# Fitting a nanobody to Arabidopsis glycosyltransferase family protein 64 C3

The most distinctive residue of this site on Arabidopsis thaliana glycosyltransferase family protein 64 C3 is a helical arginine, which the starting nanobody surrounds with acidic and aromatic side chains. All structures and binding outcomes here are computational estimates, and none has been measured.

Target sequence: DPDPCDATNQREFQKLRSDQITVLINGYSEYRIPLLQTIVASYSSSSIVSSILVLWGNPSTPDQLLDQLYQNLTQYSPGSASISLIQQSSSSLNARFLPRSSVDTRAVLICDDDVEIDQRSLEFAFSVWKSNPDRLVGTFVRSHGFDLQGKEWIYTVHPDKYSIVLTKFMMMKQDYLFEYSCKGGVEMEEMRMIVDQMRNCEDILMNFVAADRLRAGPIMVGAERVRDWGDARNEEVEERVRDVGLSSRRVEHRKRRGNCIREFHRVMGKMPLMYSYGKVVNSVGEQGLCRKAGKLVFCDRD

Starting nanobody: QVQLQESGGGLVQPGGSLRLSCAASGFTFSDYWMSWVRQAPGEGREWVSDISGSGGYTYYADSVKGRFTIARDNVKNTLYLLMDSLKSDDTAVYYCARELYYESSGEGYFDYWGQGTQVTVSS

Predicted complex (target, then binder):
């Protein structure tokens, strides 16, 4: 789109499709193209997916490779979803949230090129989102926290609460694309510049935007089958020469993301992130264990 | 074509100092975070330090904090690692690596690596 922030590109919510979603998936690495093709094919097979926009962030990729990628994406994807390959002019992570006139659904799914989630779990997440359309809904969560000793905000994981949904799988109202990219004046411009400087944290900033607008936290949903190829802690991920000393690297990553939280707090002058509790799961009949006739069975089950 | 070439390694006694350099070419150096990564004999690779494109942000592994300093010269397209108070545990091949981007799960990718330079700390 020539000007993604042109106000005439904003469609009324009621005129957008309510029965389907648009998938926005980042790609950058040529090494991940086979996985990207698999993930796109998987999303395309779902009847709730109207279109898939592959956002290619590496400007150095040869045109011939991109042409082959597009042909493979369309040839090997079995569903009726329209598939687009968009070569972005830069590798800025903020660009994944640009509003686009081709998005005609109320919901968008923001996702990475290294996570597989099964079709039933995708549809369940959409059901949860439809009941909560102003909230971010996702399967991977983290937390902000306040370190009392250092007197500073940090990026962390709590066992019983969360405040941040990751772009590994983030379903949201399409309006947030405009909110993130086009609104908020000088404060949002500065925060988007911080994302560019860190080459990180666009997901955290989107959580700030959503929390500030809604004054509520996100919603975590369970998935039946998840494969996270980007997390080296998983046994299924091959150790690669490019993957390194993971414990010290994870500490750096956590510190960098904590610095983002502190910078966003400084720029906004407040901490809009709010905690959510509990995970929504597609399982009505699993309500604790009761002993019946000497056997452990789920309570409230015949 | 992206190229990274390390230099400055060598043999040094405990307590000594070395300065490693990494000459970069084939890309806009100032746009990228750069890292030093090391690999000791028989060990996996260990991330050591990184620095932002402008040089305004630096991070260090706990094992080297206070002893090593990462720096860059964006005019000469060169990354540096100043190593002081060297210990035998610092013996390793040191690699220069270009950061691709960070994933939200805490994993970073390096899309280009140098060939490495050997640092040996022994009496």
């Amino acid at each position: 789109d020539p000007d993604p922030c042109d106000a005439t590109n904003q469609r009324e919510f009621q005129k957008l499709r309510s029965d389907q979603i648009t998938v926005l998936i980042n790609g950058y690495s040529e090494y991940r193209i086979p996985l990207l093709q698999t993930i796109v094919a998987s999303y395309s097979s779902s009847s709730i997916v109207s279109s898939i926009l592959v956002l290619w962030g590496n400007p150095s990729t040869p045109d011939q490779l991109l042409d082959q990628l597009y042909q493979n994406l369309t040839q090997y994807s079995p569903g009726s979803a329209s598939i687009s390959l968009i070569q972005q002019s830069s590798s800025s992570l903020n660009a994944r949230f640009l509003p686009r006139s081709s998005v005609d659904t109320r919901a968008v799914l923001i996702c990475d090129d290294d996570v597989e989630i099964d079709q039933r779990s995708l549809e369940f997440a959409f059901s949860v989102w439809k009941s909560n359309p102003d909230r971010l809904v996702g399967t991977f969560v983290r937390s902000h926290g306040f370190d009392l000793q250092g007197k500073e905000w940090i990026y962390t994981v709590h066992p019983d609460k969360y405040s941040i949904v990751l772009t590994k799988f983030m379903m949201m109202k399409q309006d947030y694309l405009f909110e993130y990219s086009c609104k908020g004046g000088v404060e949002m411009e500065e925060m988007r510049m911080i994302v560019d400087q860190m080459r990180n944290c666009e997901d955290i900033l989107m959580n700030f935007v959503a929390a500030d607008r809604l004054r509520a936290g996100p919603i975590m949903v369970g998935a039946e089958r998840v494969r996270d190829w980007g997390d080296a802690r998983n046994e299924e991920v091959e150790e690669r020469v490019r993957d390194v000393g993971l414990s010290s690297r994870r500490v750096e990553h956590r510190k960098r993301r904590g610095n983002c939280i502190r910078e966003f707090h400084r720029v906004m002058g407040k901490m809009p992130l709010m905690y959510s509790y509990g995970k929504v799961v597609n399982s009505v009949g699993e309500q604790g264990l009761c002993r019946k006739a000497g056997k452990l069975v789920f309570c409230d089950r015949d | 074509q992206v190229q990274l070439q390390e230099s400055g390694g060598g043999l040094v006694q405990p307590g000594g100092s070395l300065r490693l350099s990494c000459a970069a070419s084939g890309f806009t150096f100032s746009d990228y975070w750069m890292s030093w990564v090391r690999q000791a004999p028989g060990e996996g690779r260990e991330w050591v330090s990184d620095i932002s494109g402008s040089g305004g942000y630096t991070y260090y592994a706990d094992s080297v904090k206070g002893r090593f300093t990462i720096a860059r010269d964006n005019v000469k397209n060169t990354l540096y690692l100043l190593m002081d108070s060297l210990k035998s545990d610092d013996t390793a091949v040191y690699y220069c690596a270009r950061e691709l981007y960070y994933e939200s799960s805490g994993e970073g990718y390096f899309d280009y690596w140098g060939q490495g330079t050997q640092v040996t700390v022994s009496s």

Numbering runs sequentially along each chain, with no antibody scheme. The arginine is target R256, which forms salt bridges with binder D50 and E99 and touches binder W33, Y59 and Y102. Each step mutates the incumbent, meaning the best nanobody so far, and is judged against it.

## 1. E103D/S105T

In CDR3, E103 forms a salt bridge with target R32 and a backbone hydrogen bond with H253, but lies near the acidic D113 and D114. Binder S105 touches target K168.

The pair is predicted to be neutral, so the starting design stays. T105 keeps the lysine contact, while the shorter D103 loses both bonds and remains near target D114. Reduced repulsion may offset the lost attraction.

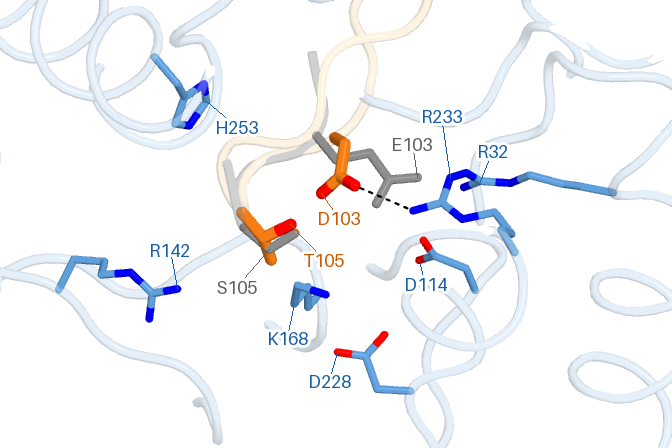
E103D/S105T near target R32, D114 and K168, with old side chains gray, new ones orange and target residues blue. Here and below, any dashes link polar atoms that lie close in one sampled model; a bond that most other predictions lack is treated as absent in the text.

## 2. E103D/S104E

The same shortening of E103 comes with an acid at S104, which rests against target L166.

Again the prediction is neutral. E104 hydrogen bonds to target T167 and, through the backbone, H253, but approaches D112, E202 and D203. Those like charges could cancel what the new bonds provide.

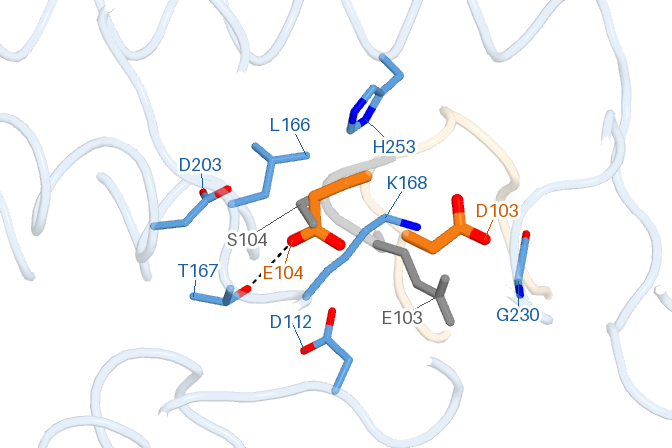
E103D/S104E with target D112, L166, T167 and D203.

## 3. E103D/S104R

Here E103D is paired with arginine in place of the serine beside target L166.

The predicted effect is negligible. R104 makes a salt bridge with target E202 but sits near R96. This region carries both charges, which may be why neither charge at binder position 104 gives an advantage.

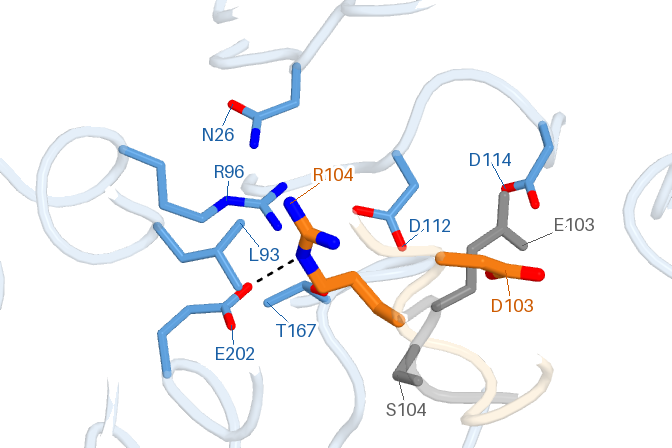
E103D/S104R with target R96, D114 and E202.

## 4. E103S

This single mutation removes the glutamate lying between target R32 and the aspartates D113 and D114.

It is predicted to be beneficial, and E103S enters the incumbent. S103 only grazes target H253, and the salt bridge is gone. A long acidic side chain near those aspartates plausibly costs more than its bridge returns.

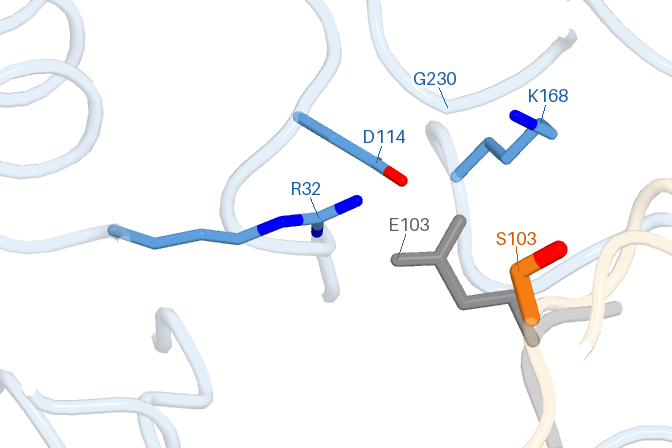
E103S with target R32, D114 and K168.

## 5. Y59F/Y102E

In CDR2, Y59 lies along target E252, K255 and R256 and hydrogen bonds to N259. In CDR3, Y102 touches target N200 and H253.

The combination is predicted to be neutral and is not kept. The nanobody repositions, with F59 still against the helix and E102 pairing with target R32 near D113. Binder D50 loses its salt bridge to target R249, so gains and losses may balance.

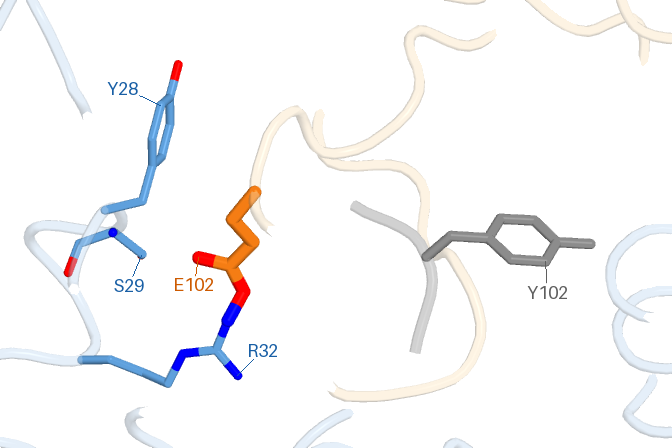
Y102E with target Y28, S29 and R32, the old binder superimposed on the new pose.

## 6. Y101R/S103D

In the incumbent's CDR3, Y101 has no consistent partner and S103 just brushes target H253.

No appreciable change is predicted. R101 lands near target R249 and R256, and D103 near target D112 and D114. Both face like charges, so the contacts do not explain why the pair is tolerated.

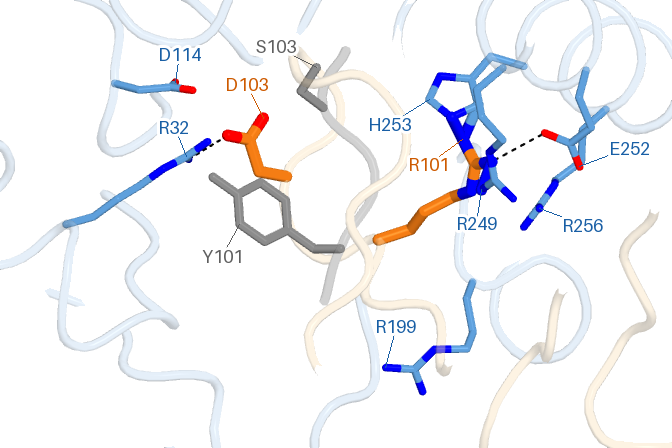
Y101R/S103D with target D114, R249 and R256.

## 7. S103D/G106S

Aspartate again replaces the lightly engaged S103, and serine replaces G106, which has a backbone hydrogen bond to target H253.

This too is predicted to be neutral. S106 preserves that bond, and D103 bridges to target R32 while crowding D112, D113 and D114. Designs with D103 have now tied with both E103 and S103 incumbents, so charge alone probably does not explain step 4.

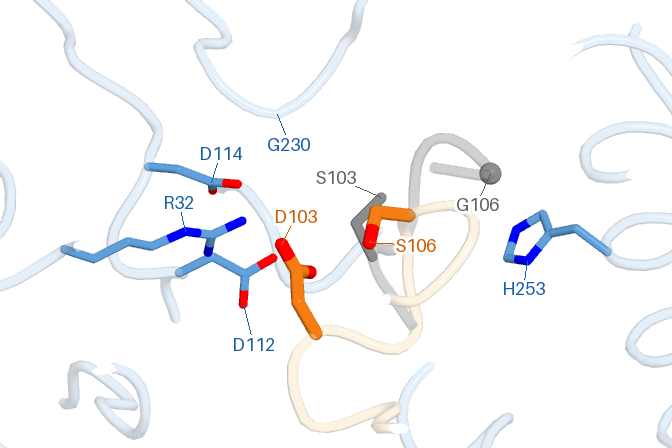
S103D/G106S with target R32, D112, D114 and H253.

## 8. Y59F/S105D

Y59 gives up the hydroxyl of a side chain that hydrogen bonds to target N259, and S105, beside target K168, becomes acidic.

The predicted effect is positive, and both mutations join E103S in the incumbent. In an adjusted pose, F59 contacts target M198, K255, R256 and N259, while D105 only skims target K168 and H253. A less polar ring may suit the methionine and the aliphatic stems of the basic residues. However, Y59F was also part of a neutral pair in step 5, and neither mutation is isolated.

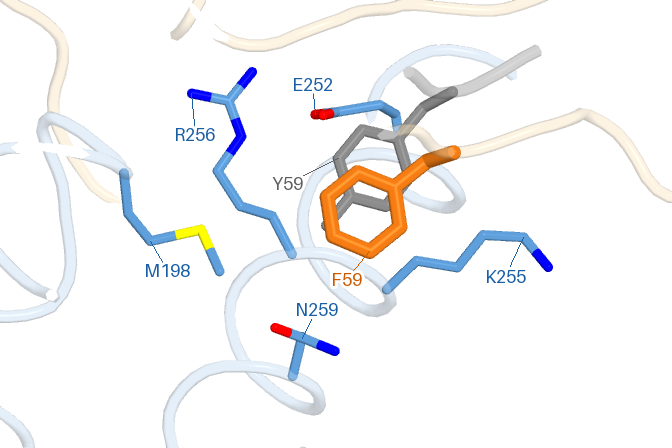
Y59F with target M198, K255, R256 and N259.

## 9. F59W/S103D/D105S

The F59 ring, seated against target M198 and the R256 helix, grows larger. S103, now without a steady partner, becomes aspartate, and the loosely engaged D105 reverts to serine.

The trio is predicted to be strongly deleterious and is discarded. W59 hydrogen bonds to target E252, D103 pairs with target R32, and S105 bonds to target K168 and D228. But the nanobody moves, breaking hydrogen bonds from its W33 and R45 to the target backbone at M198 and G245, respectively. The bulky indole might drive that displacement, though any of the mutations could contribute.

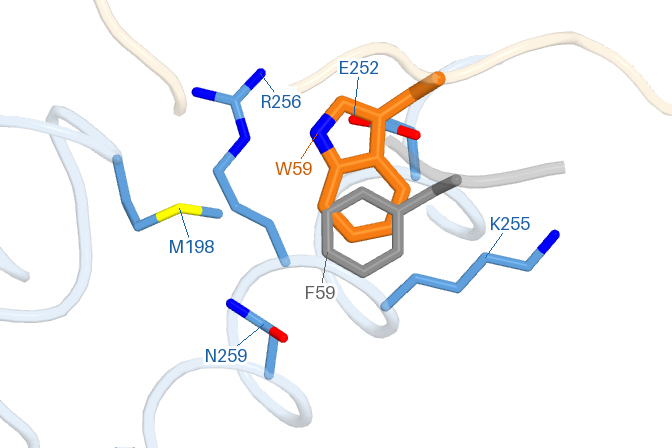
F59W with target M198, E252, K255 and R256.

## 10. Y101F/Y102E

Y101 now lies among target Y28, S91 and R199, hydrogen bonding to S91. Binder Y102 touches target Y28 and L93 and bonds to N26.

The predicted effect is neutral, leaving both tyrosines in the incumbent. F101 retains target Y28 and R199, while E102 trades the tyrosine's contacts for a salt bridge with target R32. That bridge may compensate for the lost packing.

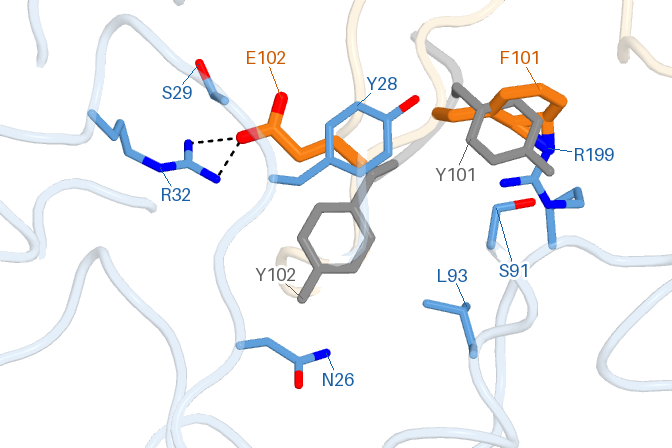
Y101F/Y102E with target Y28, R32, S91, L93 and R199.

## 11. S103G/Y109W

S103, which has no lasting target contact, loses its side chain. Further along CDR3, tryptophan replaces Y109, which touches and hydrogen bonds to target N234.

This pair is predicted to be beneficial and is carried forward. W109 settles against target V244, R249 and E252, and binder Y60 gains a backbone hydrogen bond to target K255. G103 makes only glancing contact with target R249. The broad indole may cover the valine and neighboring side-chain stems well, and glycine may ease the loop's turn, but their contributions cannot be separated.

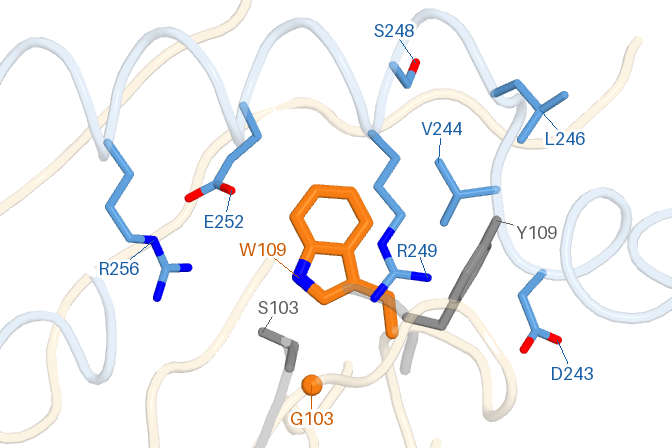
S103G/Y109W with target V244, R249 and E252.

## 12. E107N

In CDR3, E107 hydrogen bonds to target S29 and is replaced by a shorter, uncharged amide.

The mutation is predicted to be neutral, so E107 stays. N107 bonds to target R32 instead and makes a backbone hydrogen bond with R249. This looks like an even exchange of polar partners, suggesting the charge is dispensable.

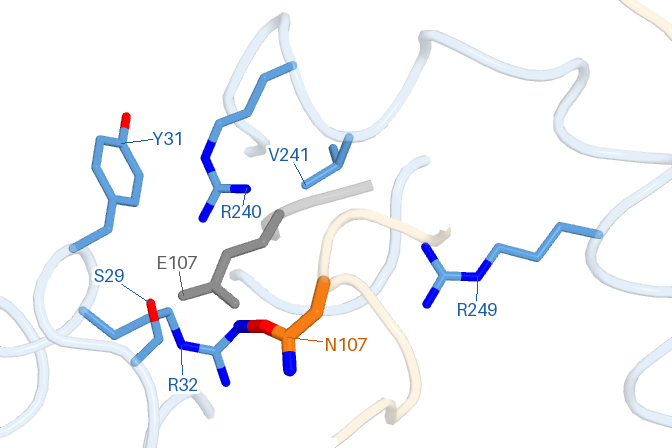
E107N with target S29, R32 and R249.

## 13. Y57M/Y102D

Y57 in CDR2 covers target Q197, M198 and E263, while Y102 in CDR3 leans on target Y28 and L93.

A large negative effect is predicted, and the incumbent stands. The nanobody adopts a different pose, in which M57 keeps only target M198 and D102 hardly reaches target R32, D112, D114 and H253. Losing aromatic packing in both loops is a plausible cause. Since Y102E was tolerated in earlier pairs, loss of that ring alone is unlikely to explain it.

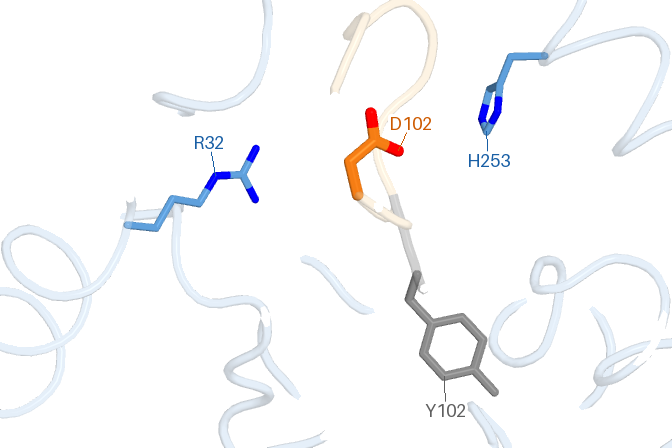
Y102D with target R32 and H253, the old binder superimposed on the new pose.

## 14. F59Y/D105S/W109Y

These positions return to their starting residues. F59 contacts target M198 and the R256 helix, D105 grazes target R249, and W109 lies across target V244, R249 and E252.

The reversion is predicted to be deleterious and is rejected. As the nanobody resettles, Y59 loses target M198, S105 returns to target K168, and Y109 touches target V241 instead of the tryptophan's patch. Hydrogen bonds from binder Y60 and Y101 to target K255 and S91 also disappear. This supports F59, D105 and W109 as a set, perhaps for the pose they favor together.

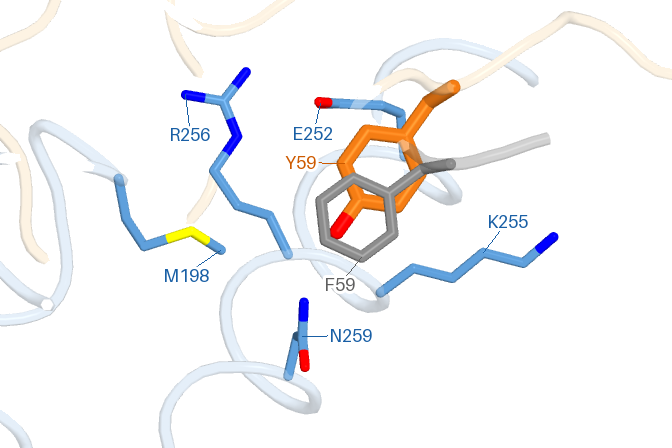
F59Y with target M198, E252, K255 and R256.

## What this target wants from a binder

The best design is the incumbent from step 11, Y59F/E103G/S105D/Y109W relative to the start. It is predicted to be far better than the starting nanobody, with a confidently modelled interface.

Final sequence: QVQLQESGGGLVQPGGSLRLSCAASGFTFSDYWMSWVRQAPGEGREWVSDISGSGGYTFYADSVKGRFTIARDNVKNTLYLLMDSLKSDDTAVYYCARELYYGSDGEGWFDYWGQGTQVTVSS

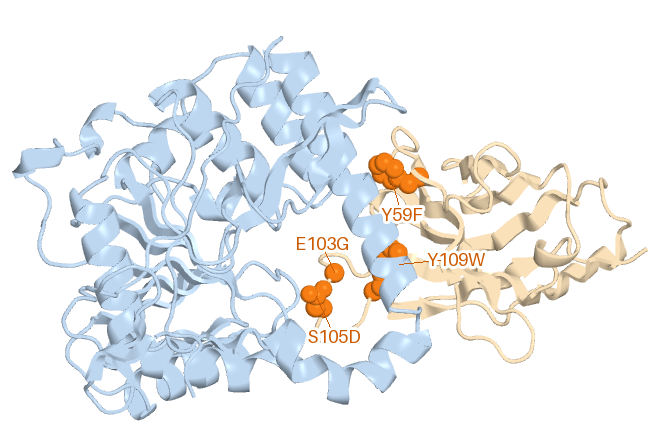
The final complex, target pale blue and binder pale orange, with side chains that differ from the start as orange spheres.

The predictions favor acids facing the target's basic helix: binder D50 and E99 pair with target R256, and binder D62 with target K255. Nearby, binder W33 and Y57 cover target M198, while framework R45 and W47 hydrogen bond to target G245 and S248. None of these was mutated alone, so their roles are inferred from contacts.

Among the varied positions, the predictions favor phenylalanine at 59 beside target M198 and tryptophan at 109 over target V244, R249 and E252, together with D105. Position 103 does best with a small, uncharged residue, and E103S is the only gain traced to a single mutation. Binder Y101 and Y102 engage target Y28, though Y101F/Y102E is tolerated, as is asparagine at 107.

They argue against glutamate at 103 and against the combinations Y57M/Y102D and F59W/S103D/D105S. They also give little reason to chase extra salt bridges from CDR3, since no step that added one to target R32 or E202 improved predicted binding.